This site asks a binder to handle charge and grease together: its helices mix acidic, basic and amide side chains with small nonpolar patches, and a neighbouring strand runs from hydrophobic residues into an arginine. The target is a DUF1330 domain-containing protein from Hyphomicrobiales, and the binder is an antibody Fv. All structures and binding effects described here are computed predictions, not measurements.

Target sequence: MPAYVVIEVEVTEPAAYEEYRSQVPATIQKHGGKPLARGFTERLEGDTPFDRMSVIEFPDAETARTWFGSDEVRILNAMRQKSARSSAKLIVPS

Starting design: VH: QVQLQQSGAELVKPGASVKLSCKASGYTFTSYYIYWVKQRPGQGLEWIGEIYTLFGYSNFNEKFKSKATLTVDKSSSTAYMQLSSLTSEDSAVYYCTRGPAFAYWGQGTLVTVSA VL: DIQMTQSPASLSVSVGETVTITCRASENILDDVAWYQQKQGKSPQLLVYAGSNLADGVPSRFSGSGSGTQYSLKINSLQSEDFGSYYCQHLLMPPWTFGGGTKLEIK

Binder residues are marked HC (heavy chain) or LC (light chain), and unmarked residues belong to the target. Numbering is sequential along each chain.

The first round changes HC tyrosine 57, which rests against Glu72, to leucine. The variant ranks about the same and is not kept. Leucine makes no lasting target contact, suggesting that the ring contributes little in this pose.

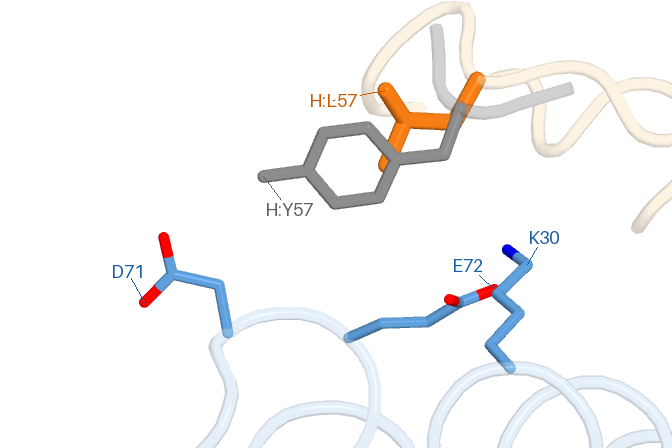
HC tyrosine 57 to leucine near Lys30, Asp71 and Glu72, with the old side chain gray, the new one orange and target residues blue. In every panel, a dashed line is a polar contact in that particular model; the text goes by what most predictions agree on, which may be fewer bonds.

Next comes LC isoleucine 29 to glutamate, at a CDR-L1 position that grazes Arg38. The variant is predicted to bind worse and is dropped. Glutamate forms no salt bridge with the arginine, and its charge may disturb the loop's own packing.

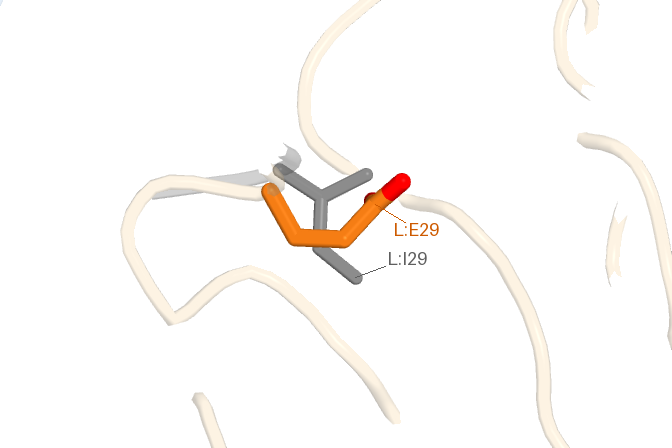
LC isoleucine 29 to glutamate, with no target residue near enough to show.

Round three combines HC tyrosine 32 to isoleucine, LC methionine 93 to tyrosine and LC tryptophan 96 to tyrosine. HC Tyr32 hydrogen-bonds to Glu19, LC Met93 lies against Gln29, Lys34 and Pro35, and LC Trp96 meets Pro25. Predicted binding is essentially unchanged, so the working design stays. HC Ile32 contacts Gln23 instead, LC Tyr93 only skims the target and LC Tyr96 retains Pro25. Small gains and losses may cancel.

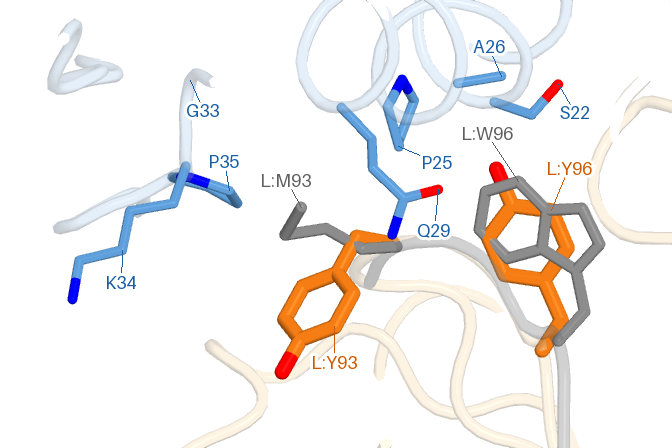
LC methionine 93 and tryptophan 96, each changed to tyrosine, near Pro25, Gln29 and Pro35.

HC leucine 54 to lysine is then paired with LC proline 94 to tyrosine. The leucine touches Ile75, while the proline sits against Ala26 and Gln29, with a backbone hydrogen bond to the latter. The pair underperforms in silico and is set aside. Both replacements keep those contacts, but LC Met93 loses Pro35, possibly because CDR-L3 shifts.

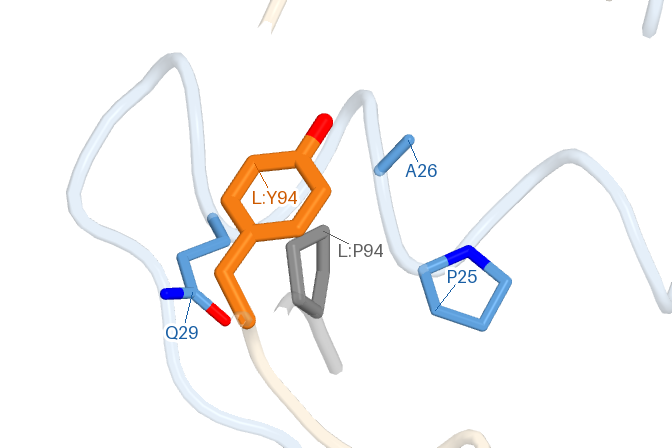
LC proline 94 to tyrosine beside Pro25, Ala26 and Gln29.

Round five changes HC threonine 30, a CDR-H1 residue without a stable target contact, to lysine. The variant ranks higher and becomes the working design. Lysine finds no steady partner either, although HC Tyr57 gains a hydrogen bond to Asp71. Longer-range attraction to the site's acidic residues is plausible, but the contacts offer no direct explanation.

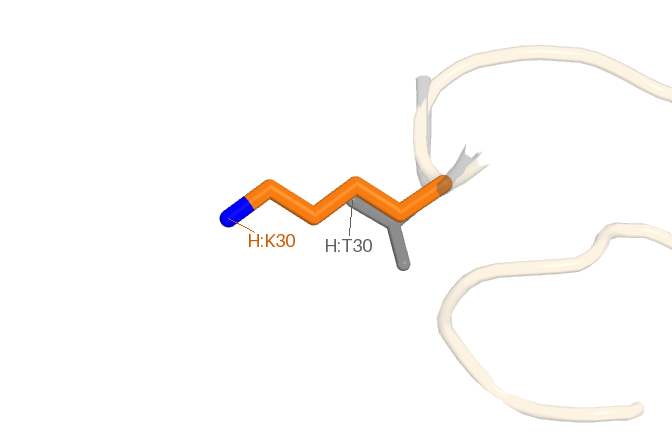
HC threonine 30 to lysine, with no target residue within drawing distance.

The next substitutions are HC serine 31 to glutamate and LC leucine 92 to tyrosine. The serine brushes Gln23 and the leucine leans on Pro35. The ranking holds level, and neither is kept. LC Tyr92 adds a hydrogen bond to the Pro35 backbone and HC Glu31 grazes Gln23 and Met79, but HC Tyr57 loses its bond to Asp71, perhaps offsetting any gain.

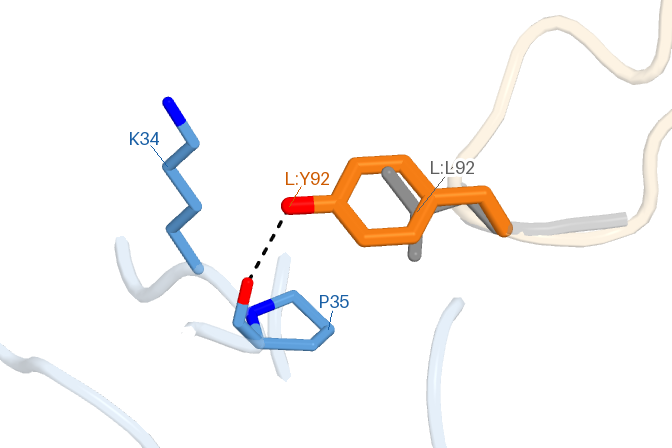
LC leucine 92 to tyrosine next to Lys34 and Pro35.

Round seven takes HC phenylalanine 55 to tyrosine, LC leucine 30 to tyrosine and LC proline 94 to histidine. The phenylalanine covers Asp71, Glu72 and Ile75, the leucine follows the strand from Pro35 to Ala37, and the proline holds Ala26 and Gln29. This variant is expected to be a far weaker binder and is discarded. It has no reliable modelled pose, so the loss cannot be traced to any contact or single substitution.

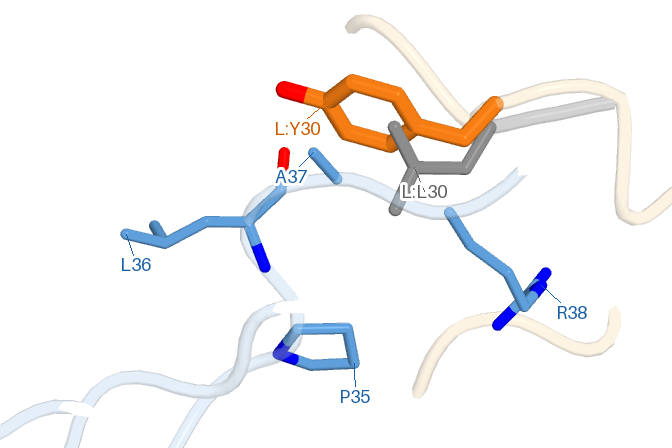
LC leucine 30 to tyrosine, overlaid on the earlier design's pose beside Pro35 through Arg38.

Round eight brings HC phenylalanine 29 to serine, LC leucine 30 to phenylalanine and LC tryptophan 96 to tyrosine. HC Phe29 has no steady target partner, LC Leu30 lies along Pro35 to Ala37, and LC Trp96 contacts Pro25 and Ala26. The modelled interface improves, and all three carry forward. LC Phe30 settles on Ala37 and Arg38, LC Tyr96 touches the helix lightly and HC Ser29 remains unengaged. Elsewhere, LC Met93 gains Pro25 and Ile28 and HC Tyr57 reaches the target's Lys30, while HC Tyr32 leaves Glu19 and HC Tyr33 loses its backbone bond to Gln23. Better nonpolar packing may outweigh the lost hydrogen bonds, though no one substitution can be credited.

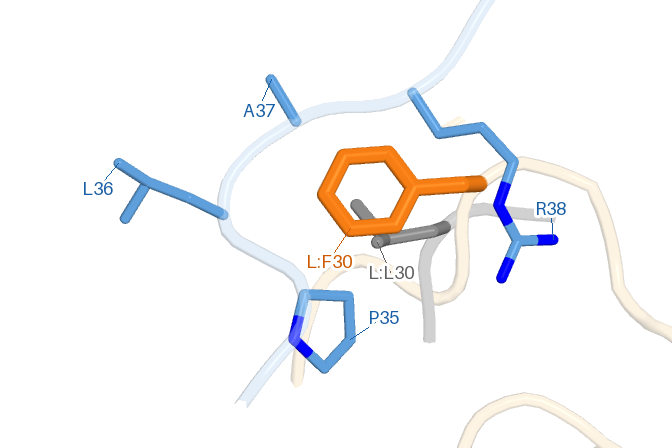
LC leucine 30 to phenylalanine against Pro35, Leu36, Ala37 and Arg38.

LC proline 94 to leucine is then tested alone. The proline now nestles against Pro25, Ala26 and Gln29. The variant ranks lower, so proline stays. Leucine keeps the backbone bond to Gln29 but loses Pro25; LC Met93 also leaves Pro25 and Ile28, and HC Asn59 loses a hydrogen bond to Gln29. Proline's constrained ring probably holds CDR-L3 in a shape that fits this helix.

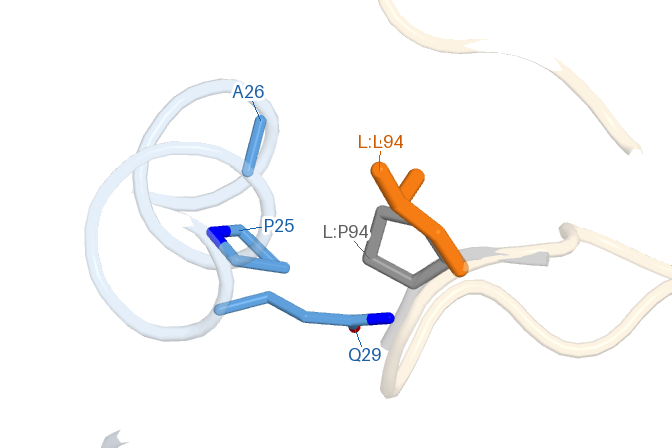
LC proline 94 to leucine facing Pro25, Ala26 and Gln29.

Round ten couples HC alanine 101 to glycine with LC proline 94 to arginine. The alanine just reaches Ser22, and the proline has the same helical contacts. Predicted binding falls sharply, and the pair is rejected. Arginine adds a hydrogen bond to Gln29 but gives up Pro25 and Ala26, and LC Met93 again loses Pro25 and Ile28. The new bond seems a poor trade for that packing, and glycine, which brushes Glu18 and Ser22, may also loosen CDR-H3.

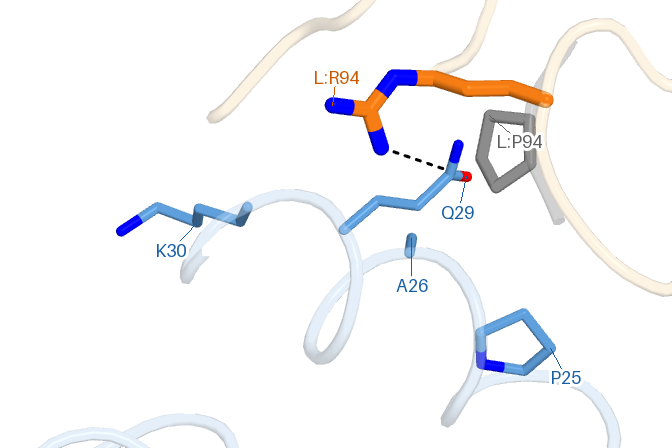
LC proline 94 to arginine near Pro25, Ala26, Gln29 and Lys30.

HC serine 31 to aspartate is tried next, with LC phenylalanine 30 to leucine. The serine skims Gln23 and Ile75, and the phenylalanine covers Ala37 and Arg38. The combination is predicted to bind worse and is not adopted. HC Asp31 grazes only Gln23. Leucine adds Pro35 and a backbone bond to Arg38, yet LC Met93 slips off Pro25 and Ile28, which may matter more.

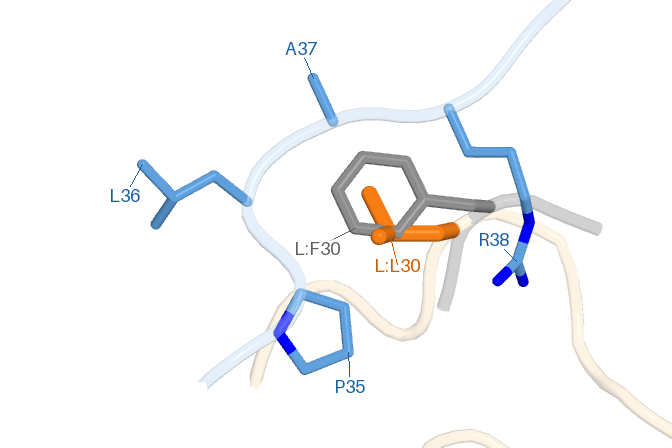
LC phenylalanine 30 to leucine alongside Pro35 through Arg38.

In round twelve, HC arginine 98 and LC tyrosine 96 both change to asparagine. The arginine forms a salt bridge with Glu19, and the tyrosine lightly touches Ser22, Pro25 and Ala26. The modelled interface deteriorates severely, leaving the working design as it is. Neither asparagine holds a target contact, HC Phe55 loses Ile75 and HC Asn59 loses its bond to Gln29. The missing charge pair is a likely cause, though it is not tested separately.

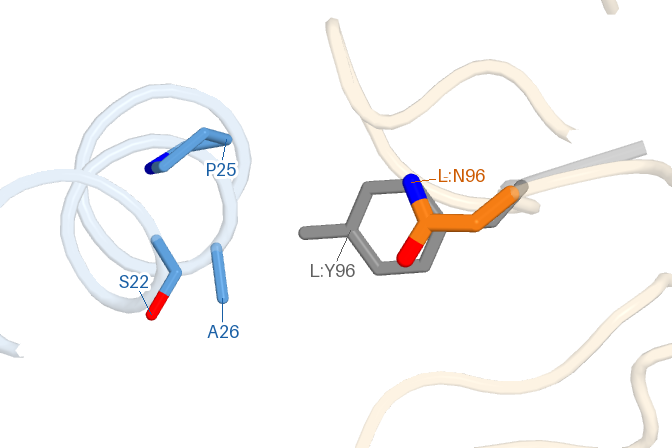
LC tyrosine 96 to asparagine opposite Ser22, Pro25 and Ala26.

Two CDR-L3 neighbours then change together, LC methionine 93 to threonine and LC proline 94 to isoleucine. Between them, the old residues cover Pro25, Ala26, Ile28, Gln29 and Pro35. The variant ranks far lower and is dropped. Threonine retains only Pro35 and isoleucine only Gln29. These beta-branched residues probably supply neither methionine's reach nor proline's backbone shape.

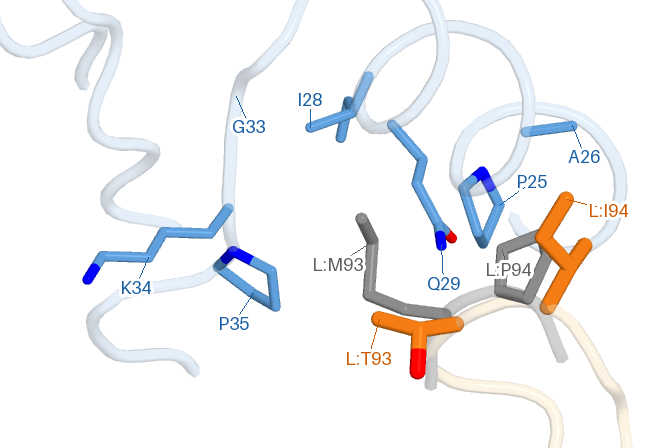
LC methionine 93 to threonine and proline 94 to isoleucine, near Pro25, Ala26, Ile28, Gln29 and Pro35.

Round fourteen changes only LC phenylalanine 30, which lies over Ala37 and Arg38, to threonine. It underperforms by a wide margin in silico, and phenylalanine is retained. Threonine touches just Arg38, while LC Met93 loses Ile28 and HC Phe55 loses Ile75. A small polar side chain seems unable to cover the strand, and the distant losses suggest that the whole Fv sits differently.

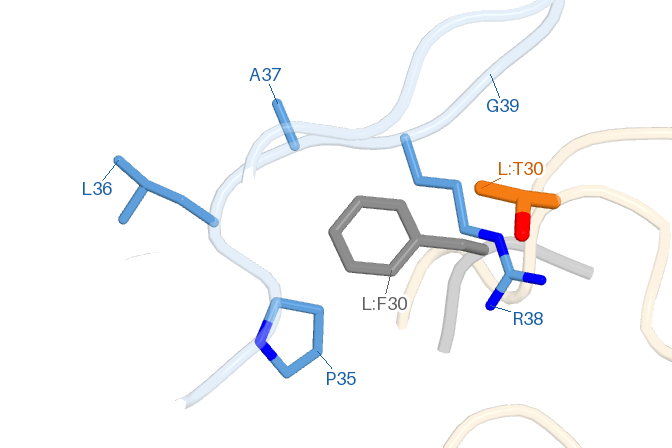
LC phenylalanine 30 to threonine beside Pro35 through Gly39.

HC serine 31 to threonine comes next, together with HC tyrosine 52 to serine. HC Ser31 has glancing contacts with Gln23 and Ile75, and HC Tyr52 presses on Glu72. The variant is expected to be a stronger binder and takes over as the working design. HC Thr31 makes a backbone hydrogen bond to Gln23, and HC Ser29 now bonds to Glu19. HC Ser52 scarcely reaches Glu72, but HC Tyr33 gains both packing and a hydrogen bond there. Removing one ring may make room for the other, although the two substitutions' effects cannot be separated.

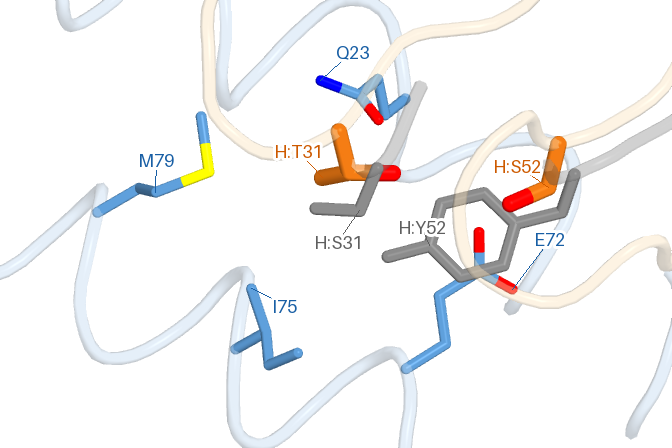
HC serine 31 to threonine and tyrosine 52 to serine, with Gln23, Glu72, Ile75 and Met79.

Round sixteen joins HC proline 100 to phenylalanine with LC methionine 93 to tryptophan. The proline abuts Glu18 and Glu19, and the methionine spans Pro25, Ile28, Gln29 and Pro35. The pair ranks lower and is not kept. HC Phe100 preserves its contacts, but LC Trp93 exchanges Pro25 and Ile28 for Lys34. HC Tyr57 loses Asp71, and HC Lys30 replaces HC Thr31 in bonding to Gln23 while approaching the like-charged Lys82. Poorer packing and charge repulsion could both contribute.

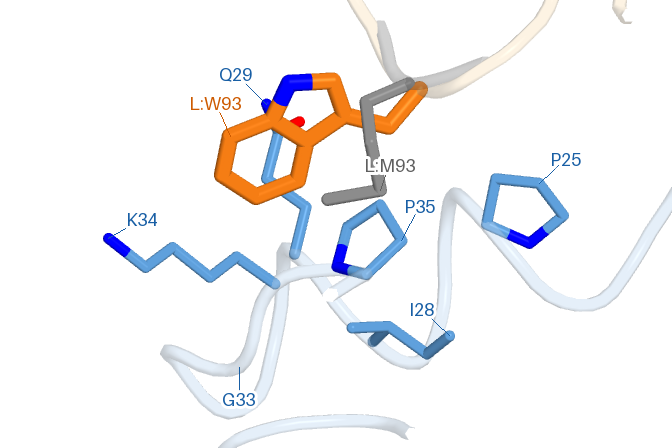
LC methionine 93 to tryptophan among Pro25, Ile28, Gln29, Lys34 and Pro35.

The best design overall is the one from round fifteen, carrying HC Ser29, Lys30, Thr31 and Ser52 with LC Phe30 and Tyr96. It is predicted to bind far better than the starting design, and its interface is modelled with confidence.

Final design: VH: QVQLQQSGAELVKPGASVKLSCKASGYTSKTYYIYWVKQRPGQGLEWIGEISTLFGYSNFNEKFKSKATLTVDKSSSTAYMQLSSLTSEDSAVYYCTRGPAFAYWGQGTLVTVSA VL: DIQMTQSPASLSVSVGETVTITCRASENIFDDVAWYQQKQGKSPQLLVYAGSNLADGVPSRFSGSGSGTQYSLKINSLQSEDFGSYYCQHLLMPPYTFGGGTKLEIK

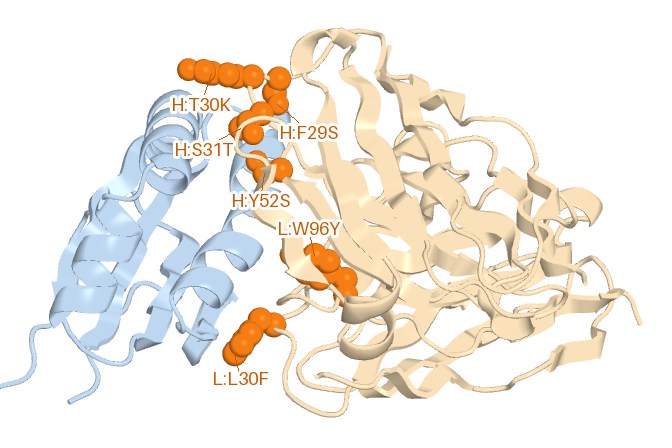
The whole final complex, with the target pale blue, the binder pale orange and side chains that differ from the start as orange spheres.

For this target, the predictions favor close nonpolar packing by the light chain. That means a large hydrophobic side chain at LC 30, preferably phenylalanine, over Leu36 to Arg38; flexible methionine at LC 93, reaching Pro25 and Ile28; and proline at LC 94 against the helix. LC Leu92 covers Pro35, where tyrosine also appears tolerated. Two charge anchors accompany this packing: HC Arg98 with Glu19, and LC Asp32, never varied, with Arg21 and Arg38. On the heavy chain, the favored arrangement has small polar residues at 29 and 31 bonding to Glu19 and Gln23, a small residue at 52, and aromatics at 33, 55 and 57 around Asp71, Glu72 and Ile75.

Single substitutions argue against threonine at LC 30, glutamate at LC 29 and leucine at LC 94, and every variant lacking that proline ranks lower. Combined substitutions caution, less directly, against removing HC Arg98 or placing threonine or tryptophan at LC 93. The predictions do not favor an extra hydrogen bond that comes at the expense of packing on Pro25 and Ile28.